# Side-chain substitutions in a nanobody designed against GreAB

The target was the transcription elongation factor GreAB from an Elusimicrobiota bacterium, possibly a single domain of it.

Target sequence: MDKIPCFTRLNAERISKYLFSNDTIDSRDRNNWQVLGEKVRKGKIVDSRKIRPDVVTMNSRVQLKDLDTNKEILINLVFPDDASIEQGKLSVLSPMGTAILGYSQGDAIKWEDPYRIRRIRLIKIHYQPEAAGDYTF

Starting nanobody: QVQLQESGGGLVEAGGSLRLSCLGSGLNIRGYSMGWFRQAPGKEREFVASIDQRLGLKNYADSVKGRFTISRDNAKNTVYLQMSSLKPEDTAVYYCAGQPGGLTKVWGQGTQVTVSS

Folding the sequences together gives this model.
Amino acid sequence: MDKIPCFTRLNAERISKYLFSNDTIDSRDRNNWQVLGEKVRKGKIVDSRKIRPDVVTMNSRVQLKDLDTNKEILINLVFPDDASIEQGKLSVLSPMGTAILGYSQGDAIKWEDPYRIRRIRLIKIHYQPEAAGDYTF
Amino acid sequence: QVQLQESGGGLVEAGGSLRLSCLGSGLNIRGYSMGWFRQAPGKEREFVASIDQRLGLKNYADSVKGRFTISRDNAKNTVYLQMSSLKPEDTAVYYCAGQPGGLTKVWGQGTQVTVSS
Repeated sequence: MDKIPCFTRLNAERISKYLFSNDTIDSRDRNNWQVLGEKVRKGKIVDSRKIRPDVVTMNSRVQLKDLDTNKEILINLVFPDDASIEQGKLSVLSPMGTAILGYSQGDAIKWEDPYRIRRIRLIKIHYQPEAAGDYTF
Repeated sequence: QVQLQESGGGLVEAGGSLRLSCLGSGLNIRGYSMGWFRQAPGKEREFVASIDQRLGLKNYADSVKGRFTISRDNAKNTVYLQMSSLKPEDTAVYYCAGQPGGLTKVWGQGTQVTVSS
């Protein structure tokens, strides 16, 4: 995706800490960590109080549409320790989580998994912490 | 080849201060997130502090918050760790590390800090 993603300073700080403080990275996670680190390095960074409410931030609740199957899913985008498939909490280190962070409602995003190119659209952000006045993530 | 060269370690009394330096002799630190780890005898190496490549965001381990400050001077190609209110528990070999874009870290050789009671 050619659009420049946008991150809050706190989200960028916490992601940078995860990337730096880990001494070793499992080969399964290495590609996603590289992709996420590159997105944050190239992205626009804004104060949490100034981020637009239509941007996907950490702990946002987001409605997505798979453009190949037309199925919609609702997820909360979370840090890895909070992930739970059963509760719809998607890790930011998953391929989909890495792909959507920093992009906006209405955007179409694609990423590659081992078997095919996956395509989704960000349909609606139902909850963004910053828009609700929570600047702690 | 690389390289990061730490200096400034030594023996200091509890309550004292030291400043560690890490010179990027074989790399341009501007392209790296930089930081410090430490390892006491018999323990695993642990994160101490980092400063982010692009934004200059600083992170600290809980055990050193309020006592240690990381900084970088890109013009001198050097990262610093100012350590204050030192405790015997801070005794360790301190390693500088650089990480480009989430890739494998480049490590210095380490400098010994010993804090006496």

The site spanned the target's helical stretches Arg9 to Ser21 and Arg30 to Lys42, the loop between them, and nearby Gly43 and Ile45. Numbering is sequential along each chain and follows no antibody scheme. All complexes were modeled, so both structures and binding outcomes are predictions, not measurements. Every substitution was made in the nanobody, on the running best.

## 1. Gly101Glu and Lys105Leu

In CDR3, Gly101 grazed target Gln34 and Arg41, while Lys105 lay against target Phe20 and hydrogen-bonded to the backbone of Phe20 and Asn22. The variant was expected to be a much weaker binder and was dropped. It could not be placed reliably on the target. Leucine cannot make lysine's side-chain hydrogen bonds, but the glutamate may also have contributed.

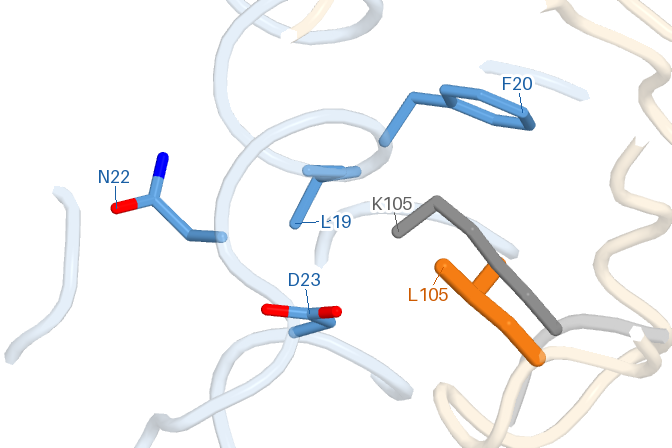
Lys105Leu near target Phe20 and Asn22, with the old side chain gray, the new one orange and target residues blue. Here and below, any dashes link polar atoms that lie close in one sampled model; the discussion ignores those that don't recur across predictions.

## 2. Leu57Phe and Gly102Ile

Leu57 in CDR2 touched target Arg9, Ala12 and Glu13, and Gly102 in CDR3 had no lasting contact. The pair was computed to be favorable and became the running best. Phe57 kept the same neighbors, while Ile102 reached target Leu19, Trp33, Gln34 and Gly37. Either could have helped by burying more nonpolar surface.

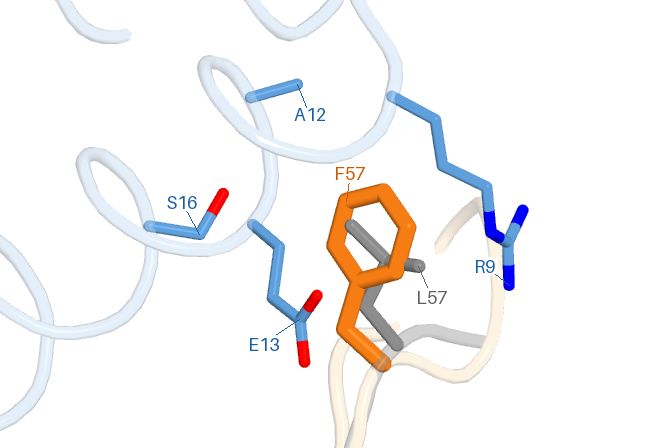
Leu57Phe beside target Arg9, Ala12, Glu13 and Ser16.

## 3. Ser50Thr, Arg54Ser and Leu55Val

Within CDR2, Ser50 touched target Phe20, Arg54 hydrogen-bonded to the target backbone at Val40, Arg41 and Gly43, and Leu55 met target Ile45. The result was expected to be a weaker binder and was set aside. Thr50 still touched Phe20, but Ser54 lost those hydrogen bonds and Val55 had no consistent partner. The shorter side chains probably could not reach.

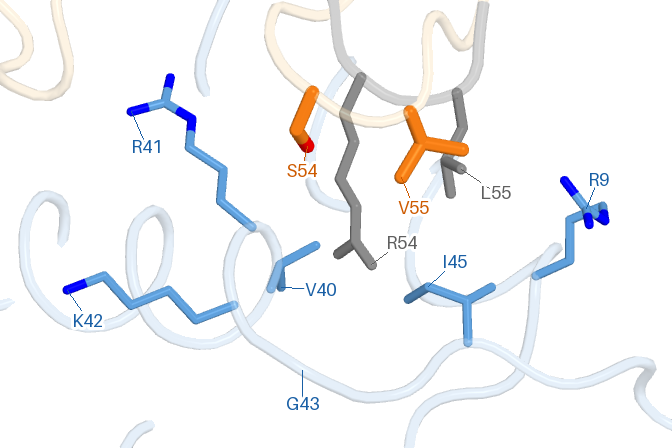
Arg54Ser and Leu55Val near target Val40, Arg41, Gly43 and Ile45.

## 4. Ser33Thr

Ser33 in CDR1 rested against target Phe20. The substitution was computed to be about neutral, so serine stayed. Threonine made the same contact, and its extra methyl apparently added little.

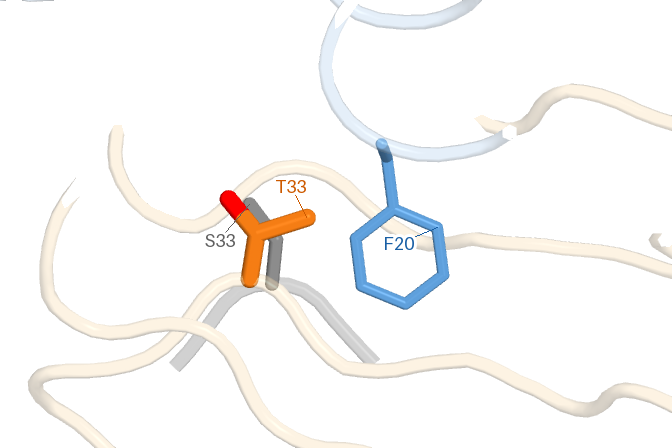
Ser33Thr beside target Phe20.

## 5. Asn59Asp

Asn59 in CDR2 lay against target Lys17. With aspartate there, the nanobody was expected to be a stronger binder, and it became the running best. Asp59 added a salt bridge to Lys17, the likely benefit of a negative charge with nearly the same shape. The nanobody's Phe57 also shifted from target Arg9 and Ala12 toward Ser16 and Lys17.

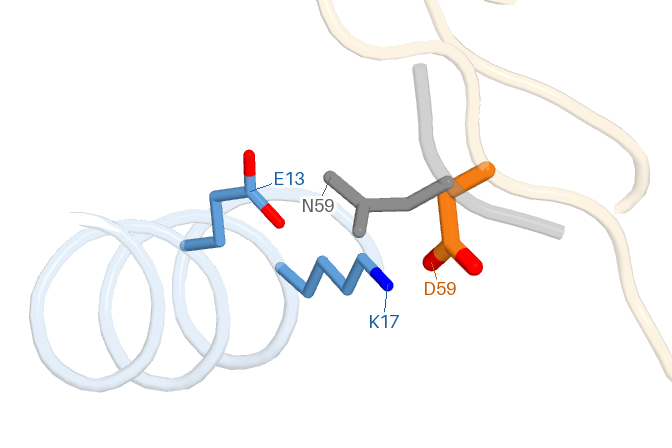
Asn59Asp near target Glu13 and Lys17.

## 6. Gln99Arg

Gln99 in CDR3 contacted target Phe20. Arginine was computed to be strongly unfavorable and was rejected. It gained hydrogen bonds to the target backbone at Leu19 and Phe20, yet the nanobody's Ile102 lost target Leu19 and Arg41. The larger side chain may have disturbed the loop's fit.

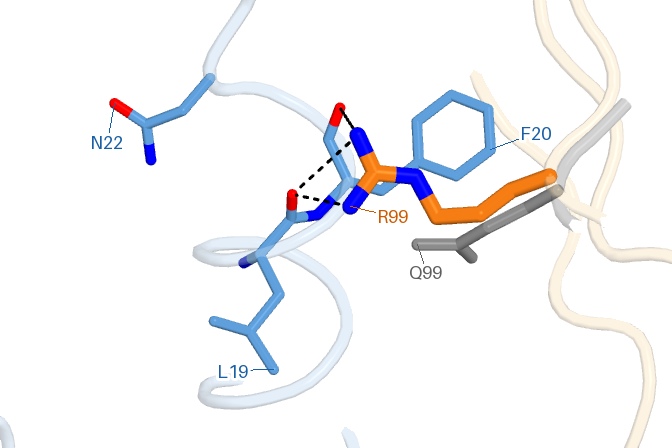
Gln99Arg beside target Leu19, Phe20 and Asn22.

## 7. Leu103Tyr

Leu103 in CDR3 touched target Arg30 and Gln34. This variant was expected to be a much weaker binder, leaving the running best unchanged. Tyrosine kept both contacts and added target Ile25, but the nanobody's Leu55 lost target Ala12 and Ile45, and Ile102 lost Glu38. Fitting the ring beside Ile102 may have shifted the whole nanobody.

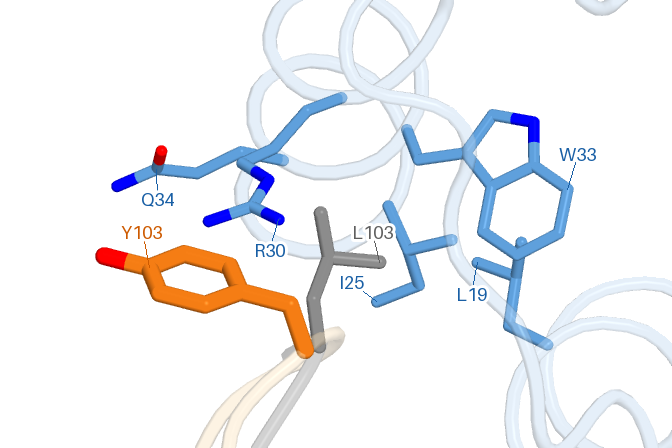
Leu103Tyr near target Ile25, Arg30 and Gln34.

## 8. Ser33Ile, Ile102Gly and Leu103Tyr

Ser33 touched target Phe20; Ile102 covered target Leu19, Gln34, Gly37, Glu38 and Arg41; and Leu103 met target Arg30 and Gln34. Together the substitutions were computed to be favorable, and all were carried forward.

Ile33 bridged target Phe20 and Arg41. Gly102 made only light contact, while Tyr103 settled against target Leu19, Asn22, Trp33 and Gln34. Tyr103 also hydrogen-bonded to the backbone of Asn22 and Thr24 and, through its own backbone, to Gln34. The nanobody's Thr104 gained bonds to Gln34 too. The contrast with variant 7 suggests that glycine made room for the ring, although Ile33 may share the credit.

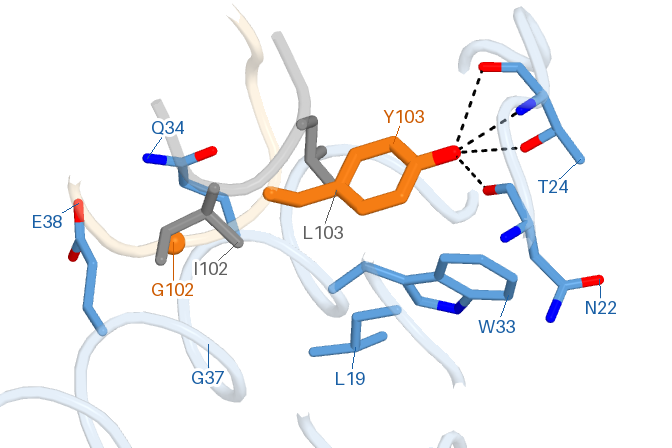
Leu103Tyr and Ile102Gly among target Leu19, Asn22, Thr24, Trp33 and Gln34.

## 9. Gly102Lys

Gly102 skimmed target Leu19, Trp33, Gln34, Gly37 and Glu38. Lysine was expected to make a weaker binder and was not kept. It touched Glu38 without forming a salt bridge, and the nanobody's Tyr103 lost its hydrogen bonds to target Asn22 and Gln34. A side chain here probably unsettled the tyrosine.

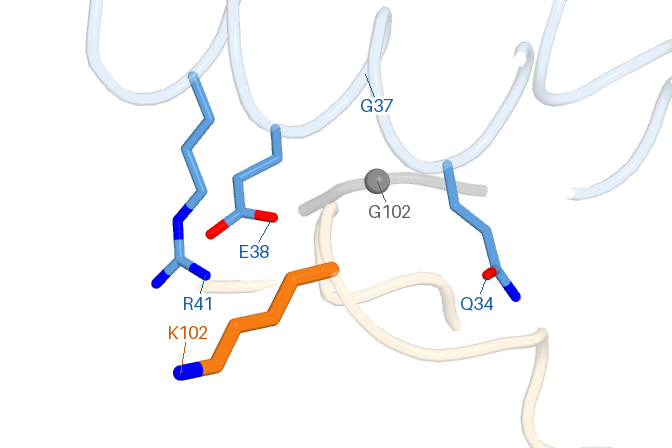
Gly102Lys near target Gln34, Gly37 and Glu38.

## 10. Arg54Ala, Gln99Arg and Lys105Leu

Arg54 bonded to the target backbone at Val40, Arg41 and Gly43. Gln99 and Lys105 both touched target Phe20, with Lys105 also bonding to its backbone. The combination was computed to be highly unfavorable and was discarded. No dependable binding arrangement emerged, so contacts could not explain the result, though Gln99Arg had already fared badly alone.

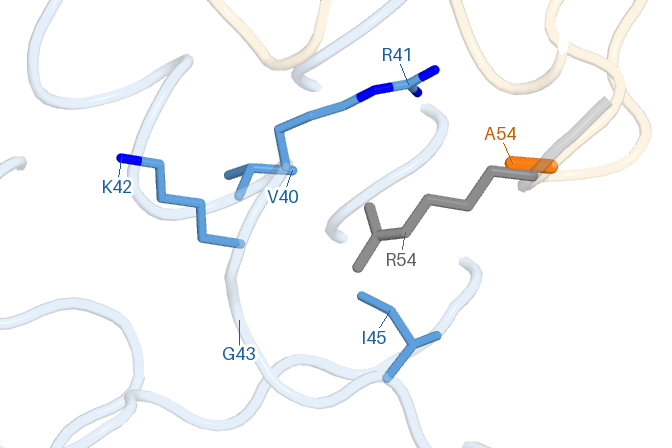
Arg54Ala near target Val40, Arg41 and Gly43, with the variant overlaid on the earlier design's pose.

## 11. Arg54Ala and Tyr103Gln

Arg54 held the target backbone around Arg41, and Tyr103 occupied the patch at target Leu19 and Trp33. A weaker binder was expected from this pair, and neither was retained. Both new residues made only glancing contact, and the nanobody's Thr104 lost its bonds to target Gln34. Losing hydrogen bonds in two separate places was the likely cost.

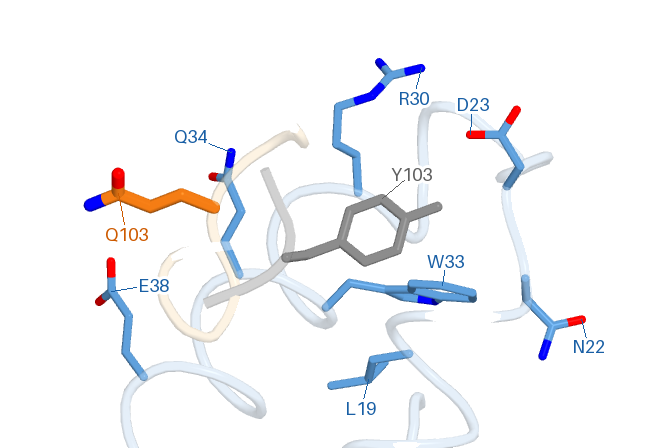
Tyr103Gln near target Leu19, Trp33, Gln34 and Glu38.

## 12. Ser50Asp, Gly101Val and Gly102Ser

Ser50 touched target Phe20, while both glycines lightly brushed the target helix around Gln34 and Glu38. The set was computed to be very unfavorable, and the running best stood. Asp50 stayed against Phe20 and Val101 reached Glu38, but the nanobody's Tyr103 and Thr104 lost their backbone bonds to Gln34. A charge against an aromatic ring and a less flexible CDR3 were both plausible causes.

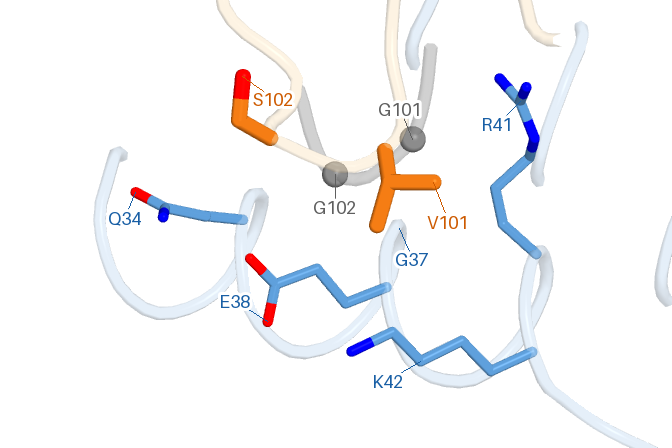
Gly101Val and Gly102Ser beside target Gln34, Glu38 and Arg41.

## 13. Phe57Leu and Tyr103Thr

Phe57 lay along target Glu13, Ser16 and Lys17, and Tyr103 sat against target Leu19, Asn22, Trp33 and Gln34. The variant was expected to be a far weaker binder and went no further. Leu57 lost Ser16. Thr103 touched target Ile25 and Trp33 and bonded to Gln34, but gave up the backbone bonds to Asn22 and Thr24. The smaller residues probably covered these surfaces less well.

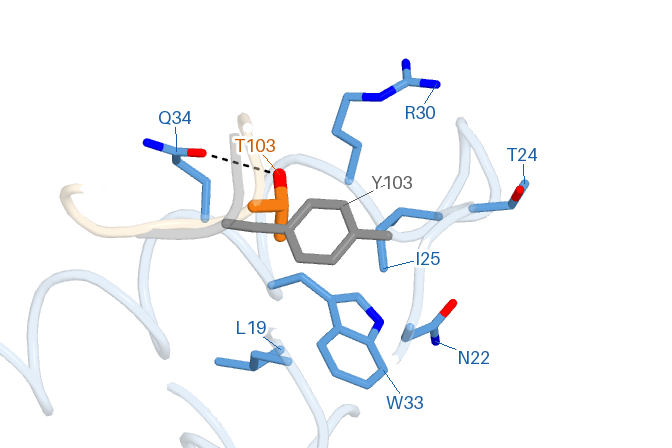
Tyr103Thr near target Ile25, Trp33 and Gln34.

## 14. Phe57Ile and Tyr103Gln

Phe57 again started against target Glu13, Ser16 and Lys17, and Tyr103 against the Leu19 and Trp33 patch. These substitutions were computed to be strongly unfavorable and were left behind. Ile57 lost Ser16, Gln103 made only a hydrogen bond to target Glu38, and the nanobody's Thr104 let go of target Gln34. Rings seemed useful, though their separate contributions remained unresolved.

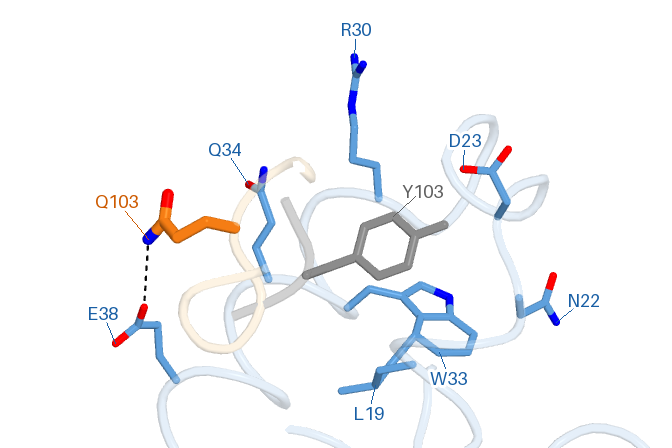
Tyr103Gln near target Asn22, Trp33, Gln34 and Glu38.

## 15. Arg54Lys

Arg54 bonded to the target backbone at Val40, Arg41 and Gly43 and touched Ile45, despite lying near the like charge of Arg41. Lysine was expected to bind about equally well, and arginine stayed. Lys54 kept only its contacts with Arg41, including the backbone bond. A long, positively charged hydrogen-bond donor may have been sufficient at this helix end.

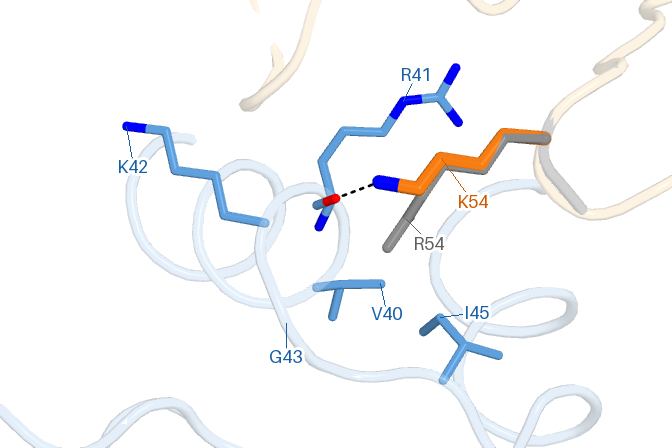
Arg54Lys beside target Val40, Arg41, Gly43 and Ile45.

## 16. Ile33Tyr

Ile33 contacted target Phe20 and Arg41. Tyrosine was computed to be markedly unfavorable and was not adopted. It traded Arg41 for target Ser16, the nanobody's Phe57 lost Ser16, and the salt bridge from framework Arg45 to target Asp23 disappeared. The ring was probably too large for this central position.

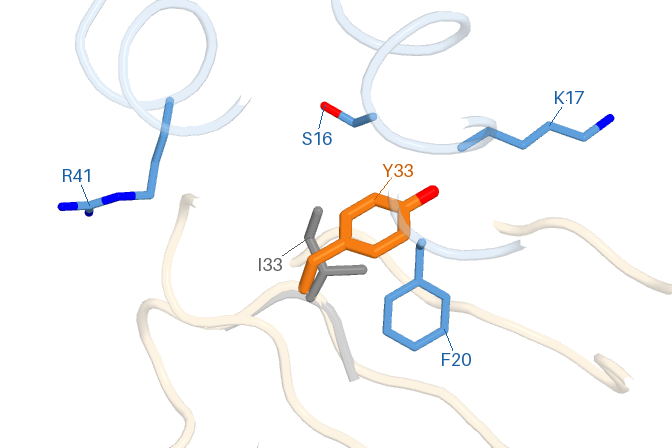
Ile33Tyr among target Ser16, Phe20 and Arg41.

## 17. Tyr32Phe, Leu55Tyr and Gly102Ser

Tyr32 in CDR1 grazed target Arg41, Leu55 touched target Ala12 and Ile45, and Gly102 skimmed the helix around target Gln34. This version was expected to be a much weaker binder and was dropped. Phe32 and Ser102 made little or no contact. Tyr55 left Ile45 for target Glu13 and Ser16, and the nanobody's Arg54 lost its bonds to target Val40 and Gly43. Bulk at position 55 may have displaced CDR2, but that substitution was not tested alone.

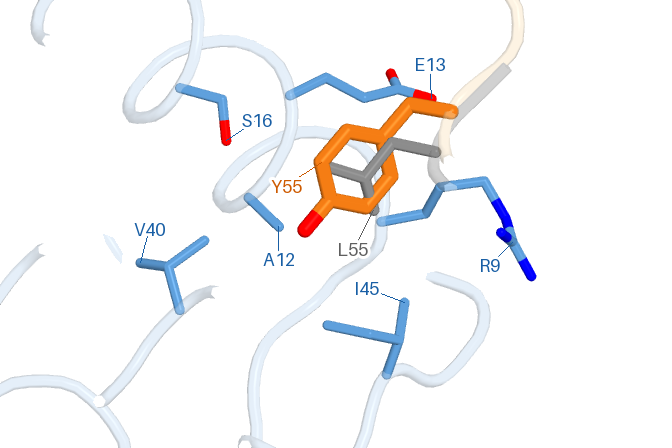
Leu55Tyr near target Ala12, Glu13, Ser16 and Ile45.

## 18. Gly102Trp

Gly102 sat lightly against target Leu19 and the helix from Trp33 to Glu38. Tryptophan was computed to be unfavorable, so glycine remained. Trp102 covered target Leu19, Gln34, Gly37 and Glu38, but the nanobody's Tyr103 lost Leu19, Trp33 and its bond to Asn22. The two rings apparently competed for the same patch.

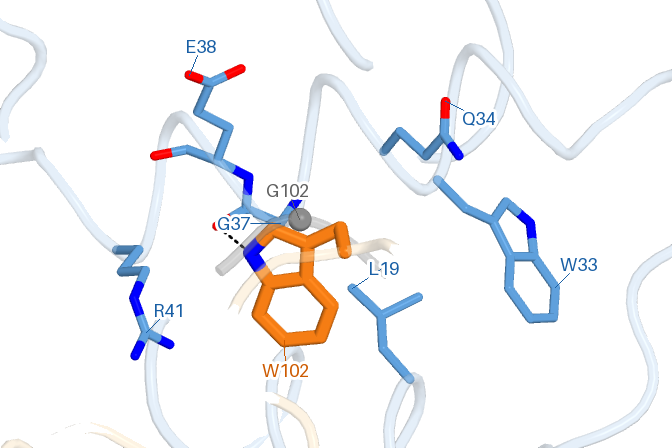
Gly102Trp against target Leu19, Gln34, Gly37 and Glu38.

## The final design

Variant 8 was the overall best, differing from the start by Ser33Ile, Leu57Phe, Asn59Asp and Leu103Tyr. It was expected to be a much stronger binder than the starting nanobody, and its interface was modeled with confidence.

Final nanobody: QVQLQESGGGLVEAGGSLRLSCLGSGLNIRGYIMGWFRQAPGKEREFVASIDQRLGFKDYADSVKGRFTISRDNAKNTVYLQMSSLKPEDTAVYYCAGQPGGYTKVWGQGTQVTVSS

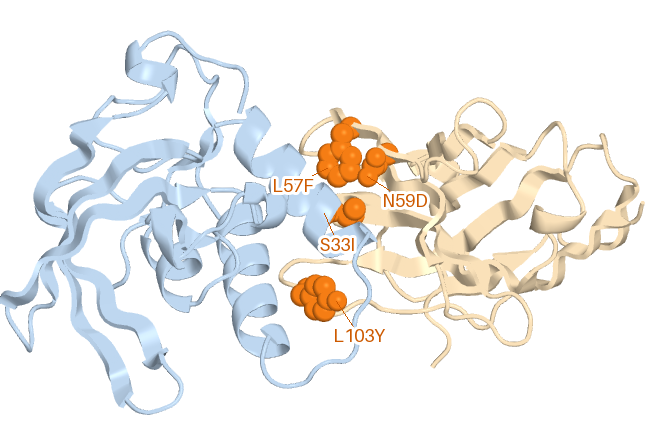
The final complex, with the target pale blue, the nanobody pale orange and side chains that differ from the start as orange spheres.

## What the predictions favor

Target Phe20 was the center of the interface, surrounded by the nanobody's Ile33, Phe37, Phe47, Ser50, Gln99 and Lys105. The predictions favor a modest side chain at 33 and keeping Gln99. Lys105 also looks worth keeping, since both variants with leucine there lost a reliable binding arrangement, though each carried other substitutions.

In CDR3, they favor Tyr103 against target Leu19 and Trp33, with Gly102 leaving it room and Thr104 bonding to target Gln34. In CDR2, they favor arginine or lysine at 54 for the target backbone near Arg41, and aspartate at 59 facing target Lys17, although that salt bridge did not appear in every model. Leu55 and Phe57 are supported only by combined substitutions. The final model also paired the nanobody's Arg45 with target Asp23 and its Asp52 with target Arg41.

The things to avoid are tyrosine at 33, arginine at 99, a bulky residue at 102 beside Tyr103, and probably short side chains at 54 or 103. New contacts were often computed to be unfavorable when they came at a neighbor's expense.